Tuning a minibinder against bacterial 2-amino-4-hydroxy-6-hydroxymethyldihydropteridine pyrophosphokinase

Target sequence: MRCFLCLGSNVGRREDHIARALSLLNDRGLKIIRSSRLYETKPVEVNDEQENYLNMVVEGSFGGGAFDLLDICREVERSLGRTRPYRHAPRTMDIDILLIEGIEIMDEHLTVPHPLMEERAFVLYPLAEIAPDLILPSGRTASDVKNGMKDDEIVVILDR

Starting binder, 63 residues: DEDERFKKVMMEVYFLQFANAYRDGDPDAERYLQKARELVADSPELQELLEEQLEDFREEAAQ

In silico complex, binder last:
Amino acid sequence: MRCFLCLGSNVGRREDHIARALSLLNDRGLKIIRSSRLYETKPVEVNDEQENYLNMVVEGSFGGGAFDLLDICREVERSLGRTRPYRHAPRTMDIDILLIEGIEIMDEHLTVPHPLMEERAFVLYPLAEIAPDLILPSGRTASDVKNGMKDDEIVVILDR
Amino acid sequence: DEDERFKKVMMEVYFLQFANAYRDGDPDAERYLQKARELVADSPELQELLEEQLEDFREEAAQ
């Protein structure tokens, strides 16, 4: 099944965590079809003491079901760091399932499409880079939704 | 420094794509490896990392 994931890290060697996560996901059957570049964004929390996030979106192919994909995402998150020791703690790796082609899920542990994907610049900028014409839950394209955010978000694009 | 960190992640993406395509017998496999090599051409450290990964991959594939 075709899926889109957002990977993010805001502590330590953030790019190493992302690279390691991609390798671990691949080992568990997620084949990367396309990836965005890295995007650096300020935390959306009111606490500005945390480092900026590095985020990346990947389009992947996965042979299992949606909950199997969730399980490998959670396993990779655990292997790269401890669970949160306190609320709002910085995270070594966050992996969010954004979309799974042809699948809608409303469950306690998994909601697909991701309910906040159209509200997050750190999702929309990389998603629109690799899939500008992708139709989002609102019926708008990723590019259209991202362009509507441009004046309201602080996003630093890390690129050559 | 920032360019090196981005190159490290993108090198990993290209390498994973190469490895998967190679295992699938995809004729485009070598294109991914070439992209990784071009990406890190001006970084001896990343070149060494890439070639080590490739050597390990080839050894495992030969088993």

The site on this folate pathway enzyme took in a helix running from R14 to N26, the strand and loop from K31 to E40, nearby L54 and M56, and the tail from L158 to R160. The starting binder lay across it using its first helix. All structures and effects on binding here are a prediction model's best guesses, and none was measured. Each variant was made from the best design so far, the template, and compared with it.

M10Y/E12V made the binder more likely to bind, by the model. The binder's M10 had only grazed target S35, S36 and M56. Tyrosine packed against target R37, L38, M56 and R160 and hydrogen bonded to the backbone of L38 and L158, which suits a ring with a polar tip. Binder position 12 went from packing on target A19 to brushing it and S23. The contacts point to the tyrosine, though neither mutation was tested alone. This variant became the template.

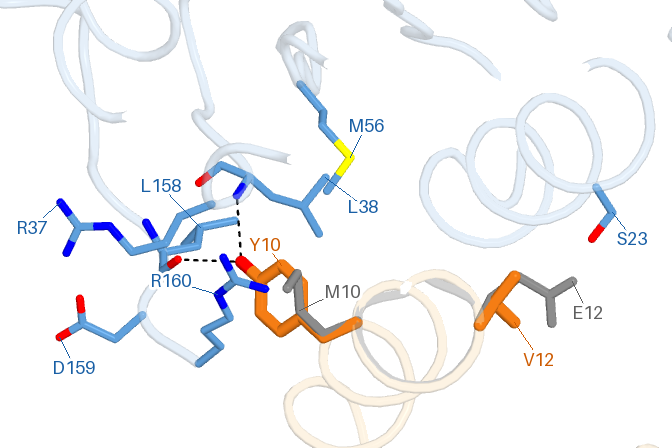
M10Y/E12V, with old side chains in gray, new ones in orange, and target residues including R37, L38, M56 and R160 in blue. Each close-up shows one of several predicted models, with close polar atoms joined by dashes; the text counts only contacts that most of the models share.

E2R/K35E left the predicted chance of binding about where it was. The binder's E2 had no steady contact, whereas arginine formed a salt bridge with target E40 but also sat near the positive R14, so attraction and repulsion may have cancelled. Position 35, on the binder's second helix, stayed off the target. The template was kept.

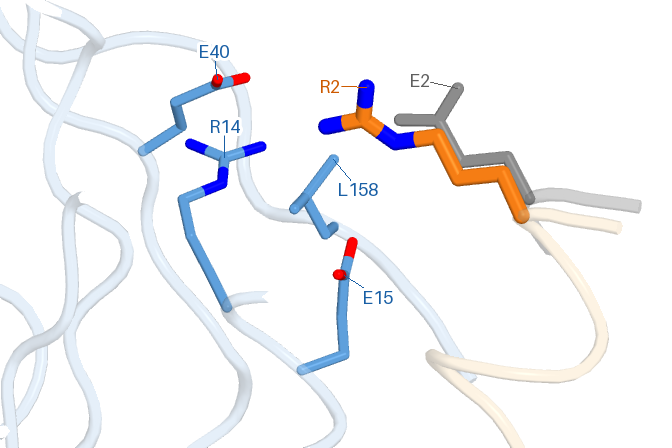
E2R beside target R14, E15, E40 and L158.

With F6M/V9I/Y14P/N20L, the model found binding far less likely. It could not place the binder with confidence, so there were no new contacts to read. In the template, F6 and V9 had packed around target E15 and L38, Y14 had grazed R160, and N20 had hydrogen bonded to N26. Proline lacks the backbone NH a helix needs, so Y14P in the binding helix is my main suspect, though the other mutations may have contributed.

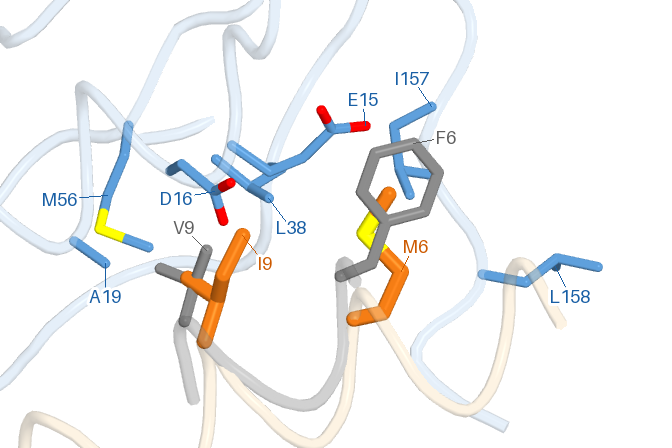
F6M and V9I with target residues including E15, L38, M56 and L158.

Q17M/D28E came out less likely to bind in the model. The binder's Q17 had hydrogen bonded to the backbone of target I33. Methionine packed on I33 and R34, but has no amide to pair with a strand backbone, a possible cost. Binder position 28 made no steady contact before or after.

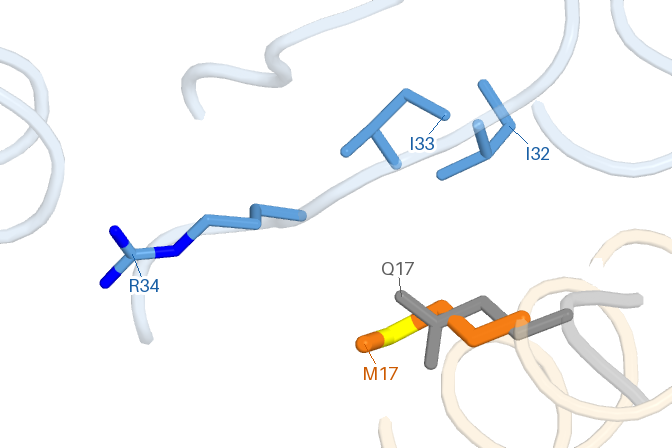
Q17M next to target I32, I33 and R34.

For R5K/L16V, the prediction hardly moved. At binder position 5, lysine kept arginine's packing on target E15 without the salt bridge. L16 had rested on target L22, S23 and N26, while the shorter valine met N26 and I32, and the binder's Q17 picked up a hydrogen bond to the I32 backbone. These gains may have balanced the losses, and the template stayed.

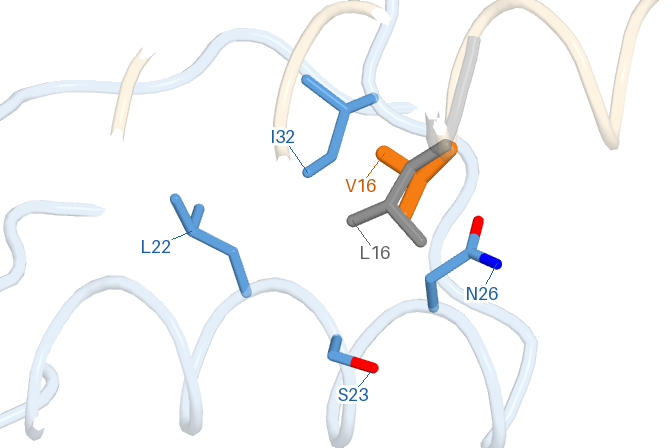
L16V among target L22, S23, N26 and I32.

R5I/Q17N was much less likely to bind, by the model. Isoleucine at binder position 5 still packed on target E15 but offered it no charge. Asparagine at 17, one carbon shorter than glutamine, lost the hydrogen bond to the target's I33 backbone and only skimmed I32. Since the variant with lysine at 5 had held up without the salt bridge, losing the positive charge altogether, the shorter reach at 17, or both seem better explanations.

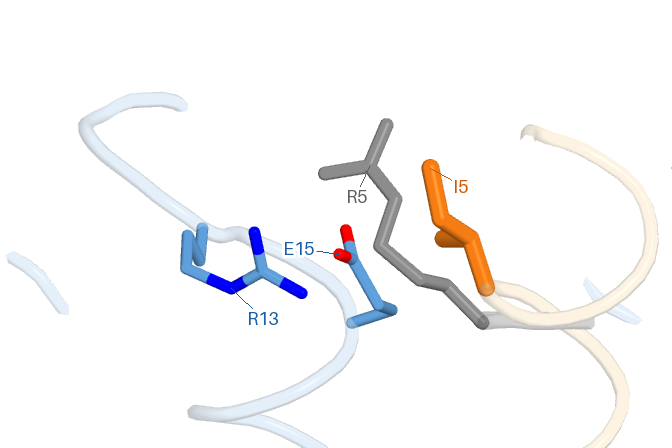
R5I near target R13 and E15.

E2R/F6I/D28E/Y32F raised the modelled likelihood of binding. The binder's new R2 formed salt bridges with both target E15 and E40, though it remained near R14. Isoleucine at 6 kept phenylalanine's packing on target E15, L38 and L158 and gave up L54, while the binder's R5 gained packing on target R13 and D16. Binder positions 28 and 32 made no steady contact. E2R had brought no gain alongside K35E, so perhaps the smaller residue at 6 let this end of the helix settle better, but nothing isolated the cause. All four mutations went into the new template.

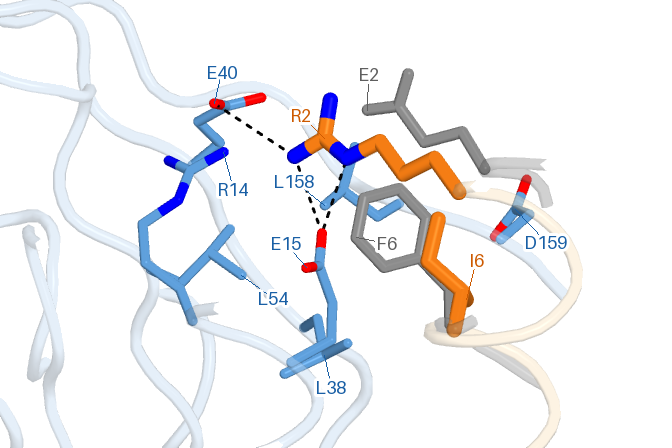
F6I and E2R with target residues including E15, L38, E40 and L158.

The model rated V9W/N20S less likely to bind. The binder's V9 had packed on target E15, L38 and M56, and tryptophan added I18, A19 and R37. Serine at 20 kept asparagine's contacts with target N26 and K31 and also hydrogen bonded to the I32 backbone. However, the binder's I6 came away from target L38 and L158. The bulky ring may have displaced the helix, trading a snug fit for a broader one.

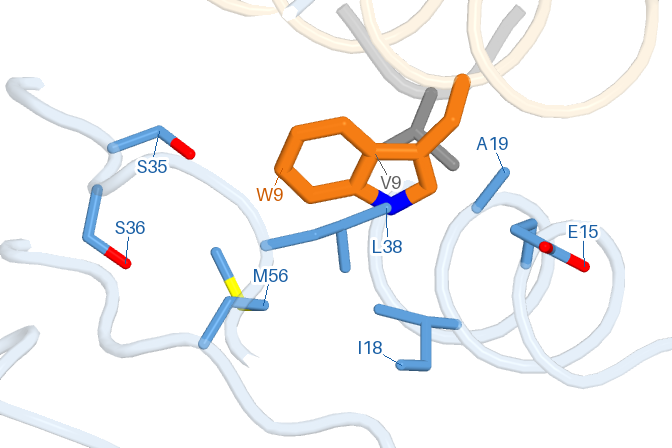
V9W amid target residues including E15, I18, A19, L38 and M56.

R5Q/Y10H/D24E/L39Y sharply lowered the predicted likelihood of binding. Histidine at binder position 10 lost tyrosine's packing and backbone hydrogen bonds, only grazing target S36, R37, M56 and D159. Glutamine at 5 kept packing on target E15 but lost the salt bridge and the contacts with R13 and D16. The binder's E24 preserved the salt bridge to target K31, and position 39 moved from packing on target R160 to packing and hydrogen bonding with D159. The losses at 10 and 5 look the likeliest causes.

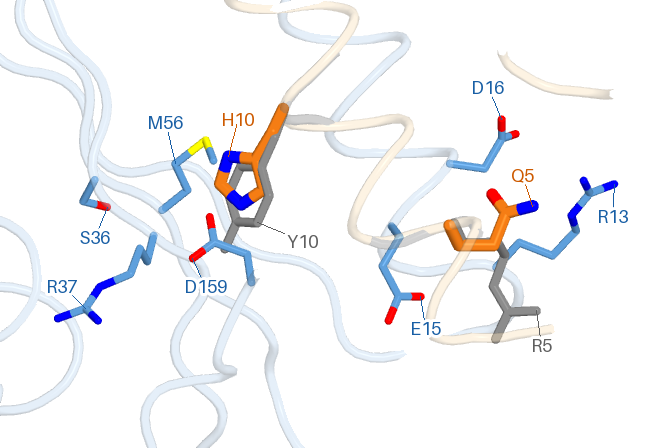
Y10H and R5Q with target residues including R13, E15, R37 and M56.

R2H/K8A/Y10E/R23Y was also far less likely to bind, according to the model. Glutamate at binder position 10 made a salt bridge with target R160, but sat near the negative D159 and lost the ring's packing and hydrogen bonds. Histidine at 2 replaced the salt bridges to target E15 and E40 with a hydrogen bond to E15. Binder positions 8 and 23 lost only glancing contacts. A charge pair was probably a poor substitute for filling the space beside target L38 and M56.

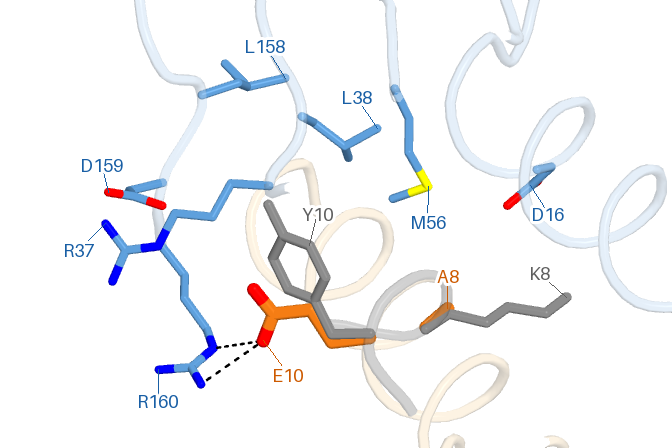
Y10E and K8A with target residues including D16, L38, D159 and R160.

K35E/E38D was about as likely to bind as the template, by the model. Both positions lay on the binder's second helix with no steady target contact before or after, which fits the lack of change. Neither mutation was kept.

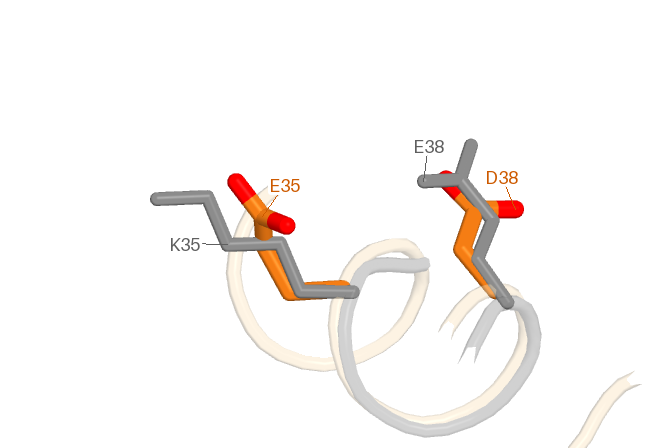
K35E/E38D, with no target residue near enough to be drawn.

After L16Y/N20F, binding was predicted to be less likely. Tyrosine at binder position 16 hydrogen bonded to target S23 and packed on S23, N26 and I32, but lost leucine's contact with L22. Phenylalanine at 20 still packed on target K31 but could not hydrogen bond to N26, and the salt bridge from binder D24 to K31 disappeared. Two rings a turn apart may have been too bulky for this partly polar end of the site.

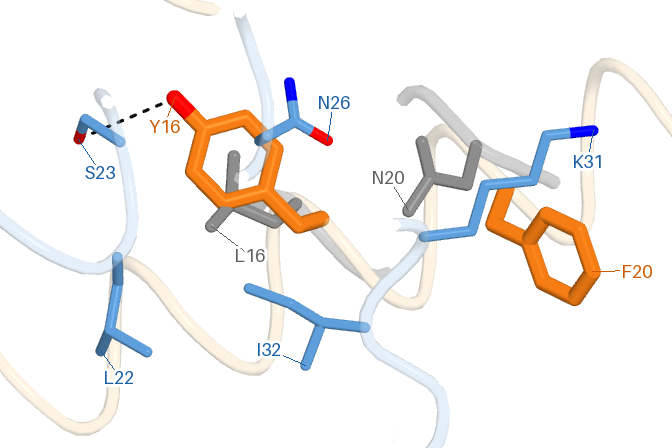
L16Y/N20F against target L22, S23, N26, K31 and I32.

Q17M/K35E/L39V/L49E made no real difference to the predicted chance of binding. Methionine at binder position 17 again gave up the backbone hydrogen bond, this time packing on target I32, I33 and R34. Valine at 39 still packed on target R160, and binder positions 35 and 49 stayed clear. So the bond from Q17 seems dispensable in some settings, perhaps when enough packing replaces it. The template was unchanged.

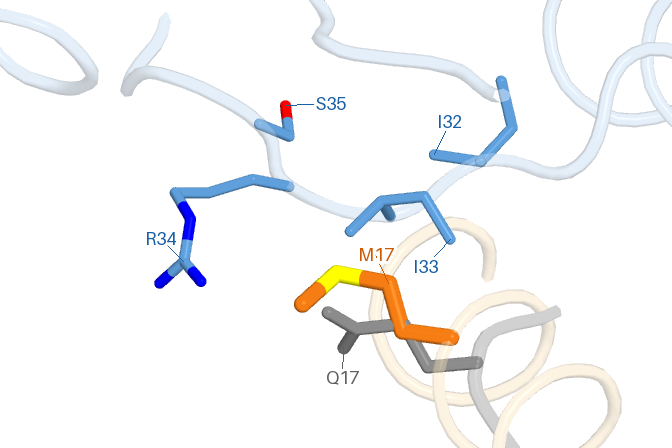
Q17M along target I32, I33, R34 and S35.

I6K/Q17E left the binder much less likely to bind in the model. Lysine at binder position 6 kept target L158 and hydrogen bonded to the D159 backbone, but no longer packed on E15 or L38. Glutamate at 17 cannot donate a hydrogen bond as glutamine does, and it just skimmed target I33 and R34. The binder's V9, L16 and N20 each lost a contact too, suggesting that charges at these positions had unseated the helix.

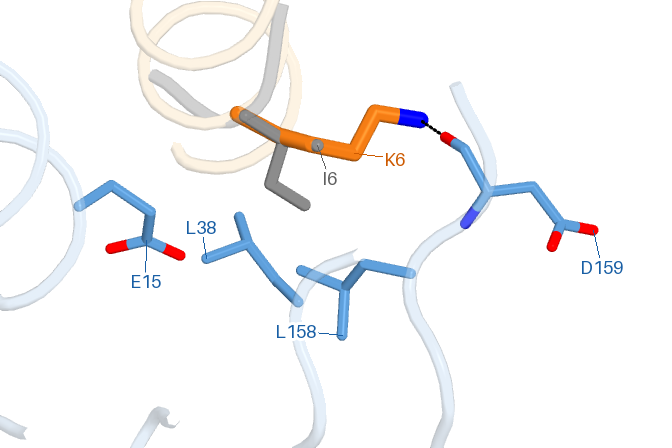
I6K with target E15, L38, L158 and D159.

By the model, Y14F/L16E was less likely to bind. The binder's Y14 had packed on and hydrogen bonded to target R160, whereas phenylalanine, lacking the hydroxyl, made no steady contact. Glutamate at 16 hydrogen bonded to the target's S23 backbone and kept N26, but lost the nonpolar contact with L22. Either change could account for the drop.

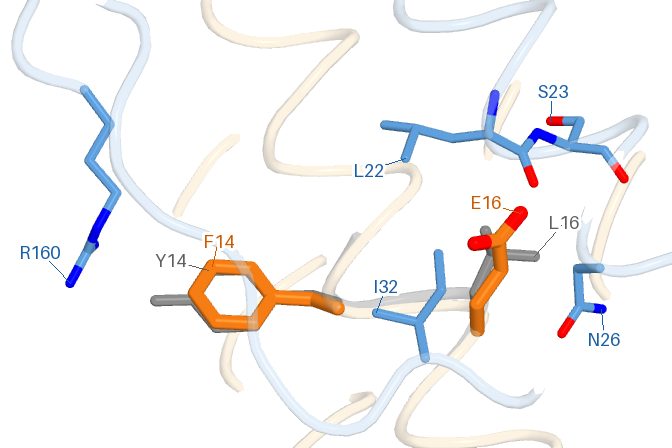
L16E and Y14F with target L22, S23, N26, I32 and R160.

R2Y/L16V brought a large fall in the modelled likelihood of binding. Tyrosine at binder position 2 made no steady contact, so the salt bridges to target E15 and E40 were gone. Valine at 16 again swapped target L22 and S23 for I32. L16V had been tolerated alongside R5K in the earlier template, which casts suspicion on the loss of R2, although valine may have cost more in this setting.

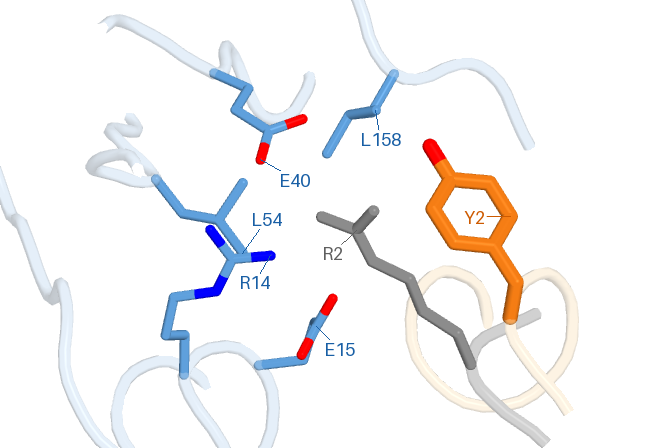
R2Y near target R14, E15, E40, L54 and L158.

V12D/R23N/D24E/L39I was predicted to be less likely to bind. Binder position 12 touched the target only lightly with either residue, 23 lost a faint contact with target N26, and E24 kept the salt bridge to target K31. Isoleucine at 39 merely brushed target R160, where leucine had packed. Elsewhere the binder's N20 lost its hydrogen bond to N26, and L16 lost S23. These scattered changes do not single out a cause.

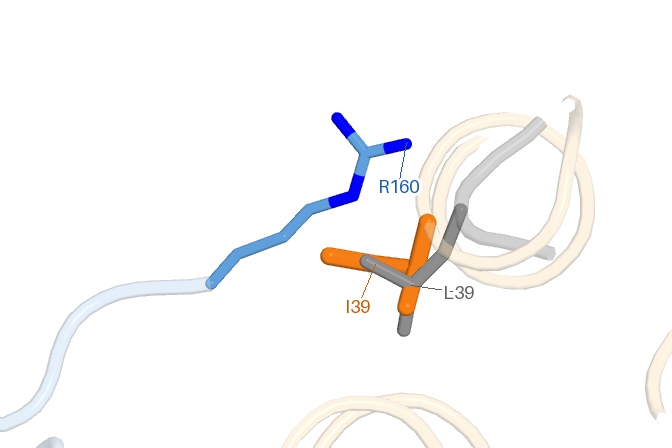
L39I beside target R160.

The best design overall combined M10Y/E12V with E2R/F6I/D28E/Y32F. The model gave it a confident interface and rated it far more likely to bind than the starting binder.

Final binder: DRDERIKKVYMVVYFLQFANAYRDGDPEAERFLQKARELVADSPELQELLEEQLEDFREEAAQ

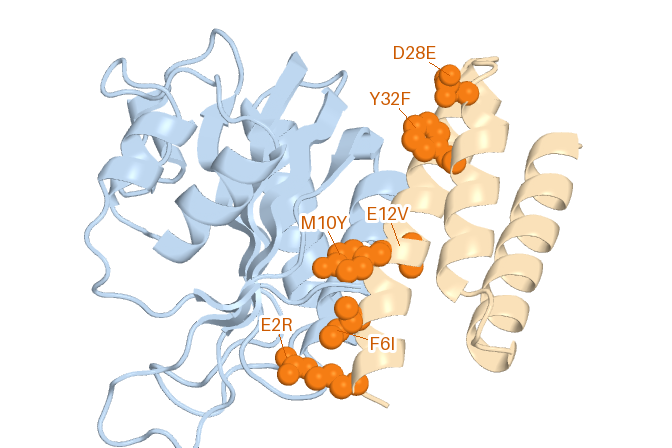
The whole final complex, with the target in pale blue, the binder in pale orange, and side chains that differ from the start as orange spheres.

For this target, the predictions favor a binder whose first helix carries nearly all the interface. At its center, they favor tyrosine at binder position 10, packing around target L38 and M56 and hydrogen bonding to backbone, with compact nonpolar residues at 6 and 9. Near the start of the helix they favor positive side chains, with R2 facing target E15 and E40 and R5 facing E15. Further along, the preferred design had binder V13 on target S35, Y14 and L39 on R160, and L16 on L22, S23 and N26. Its polar contacts there were binder Q17 to the target's I33 backbone, N20 to N26, and D24 to K31. Valine at 16 and methionine at 17 were tolerated in some combinations only.

The predictions disfavored variants with proline in the binding helix, charges at 6, 10, 16 or 17, histidine at 10, bulky rings at 9, 16 or 20, or neutral replacements for R2 and R5. Each came with other mutations, so treat these as leads to test singly. Changes confined to the binder's outward positions 35 and 38 made little predicted difference.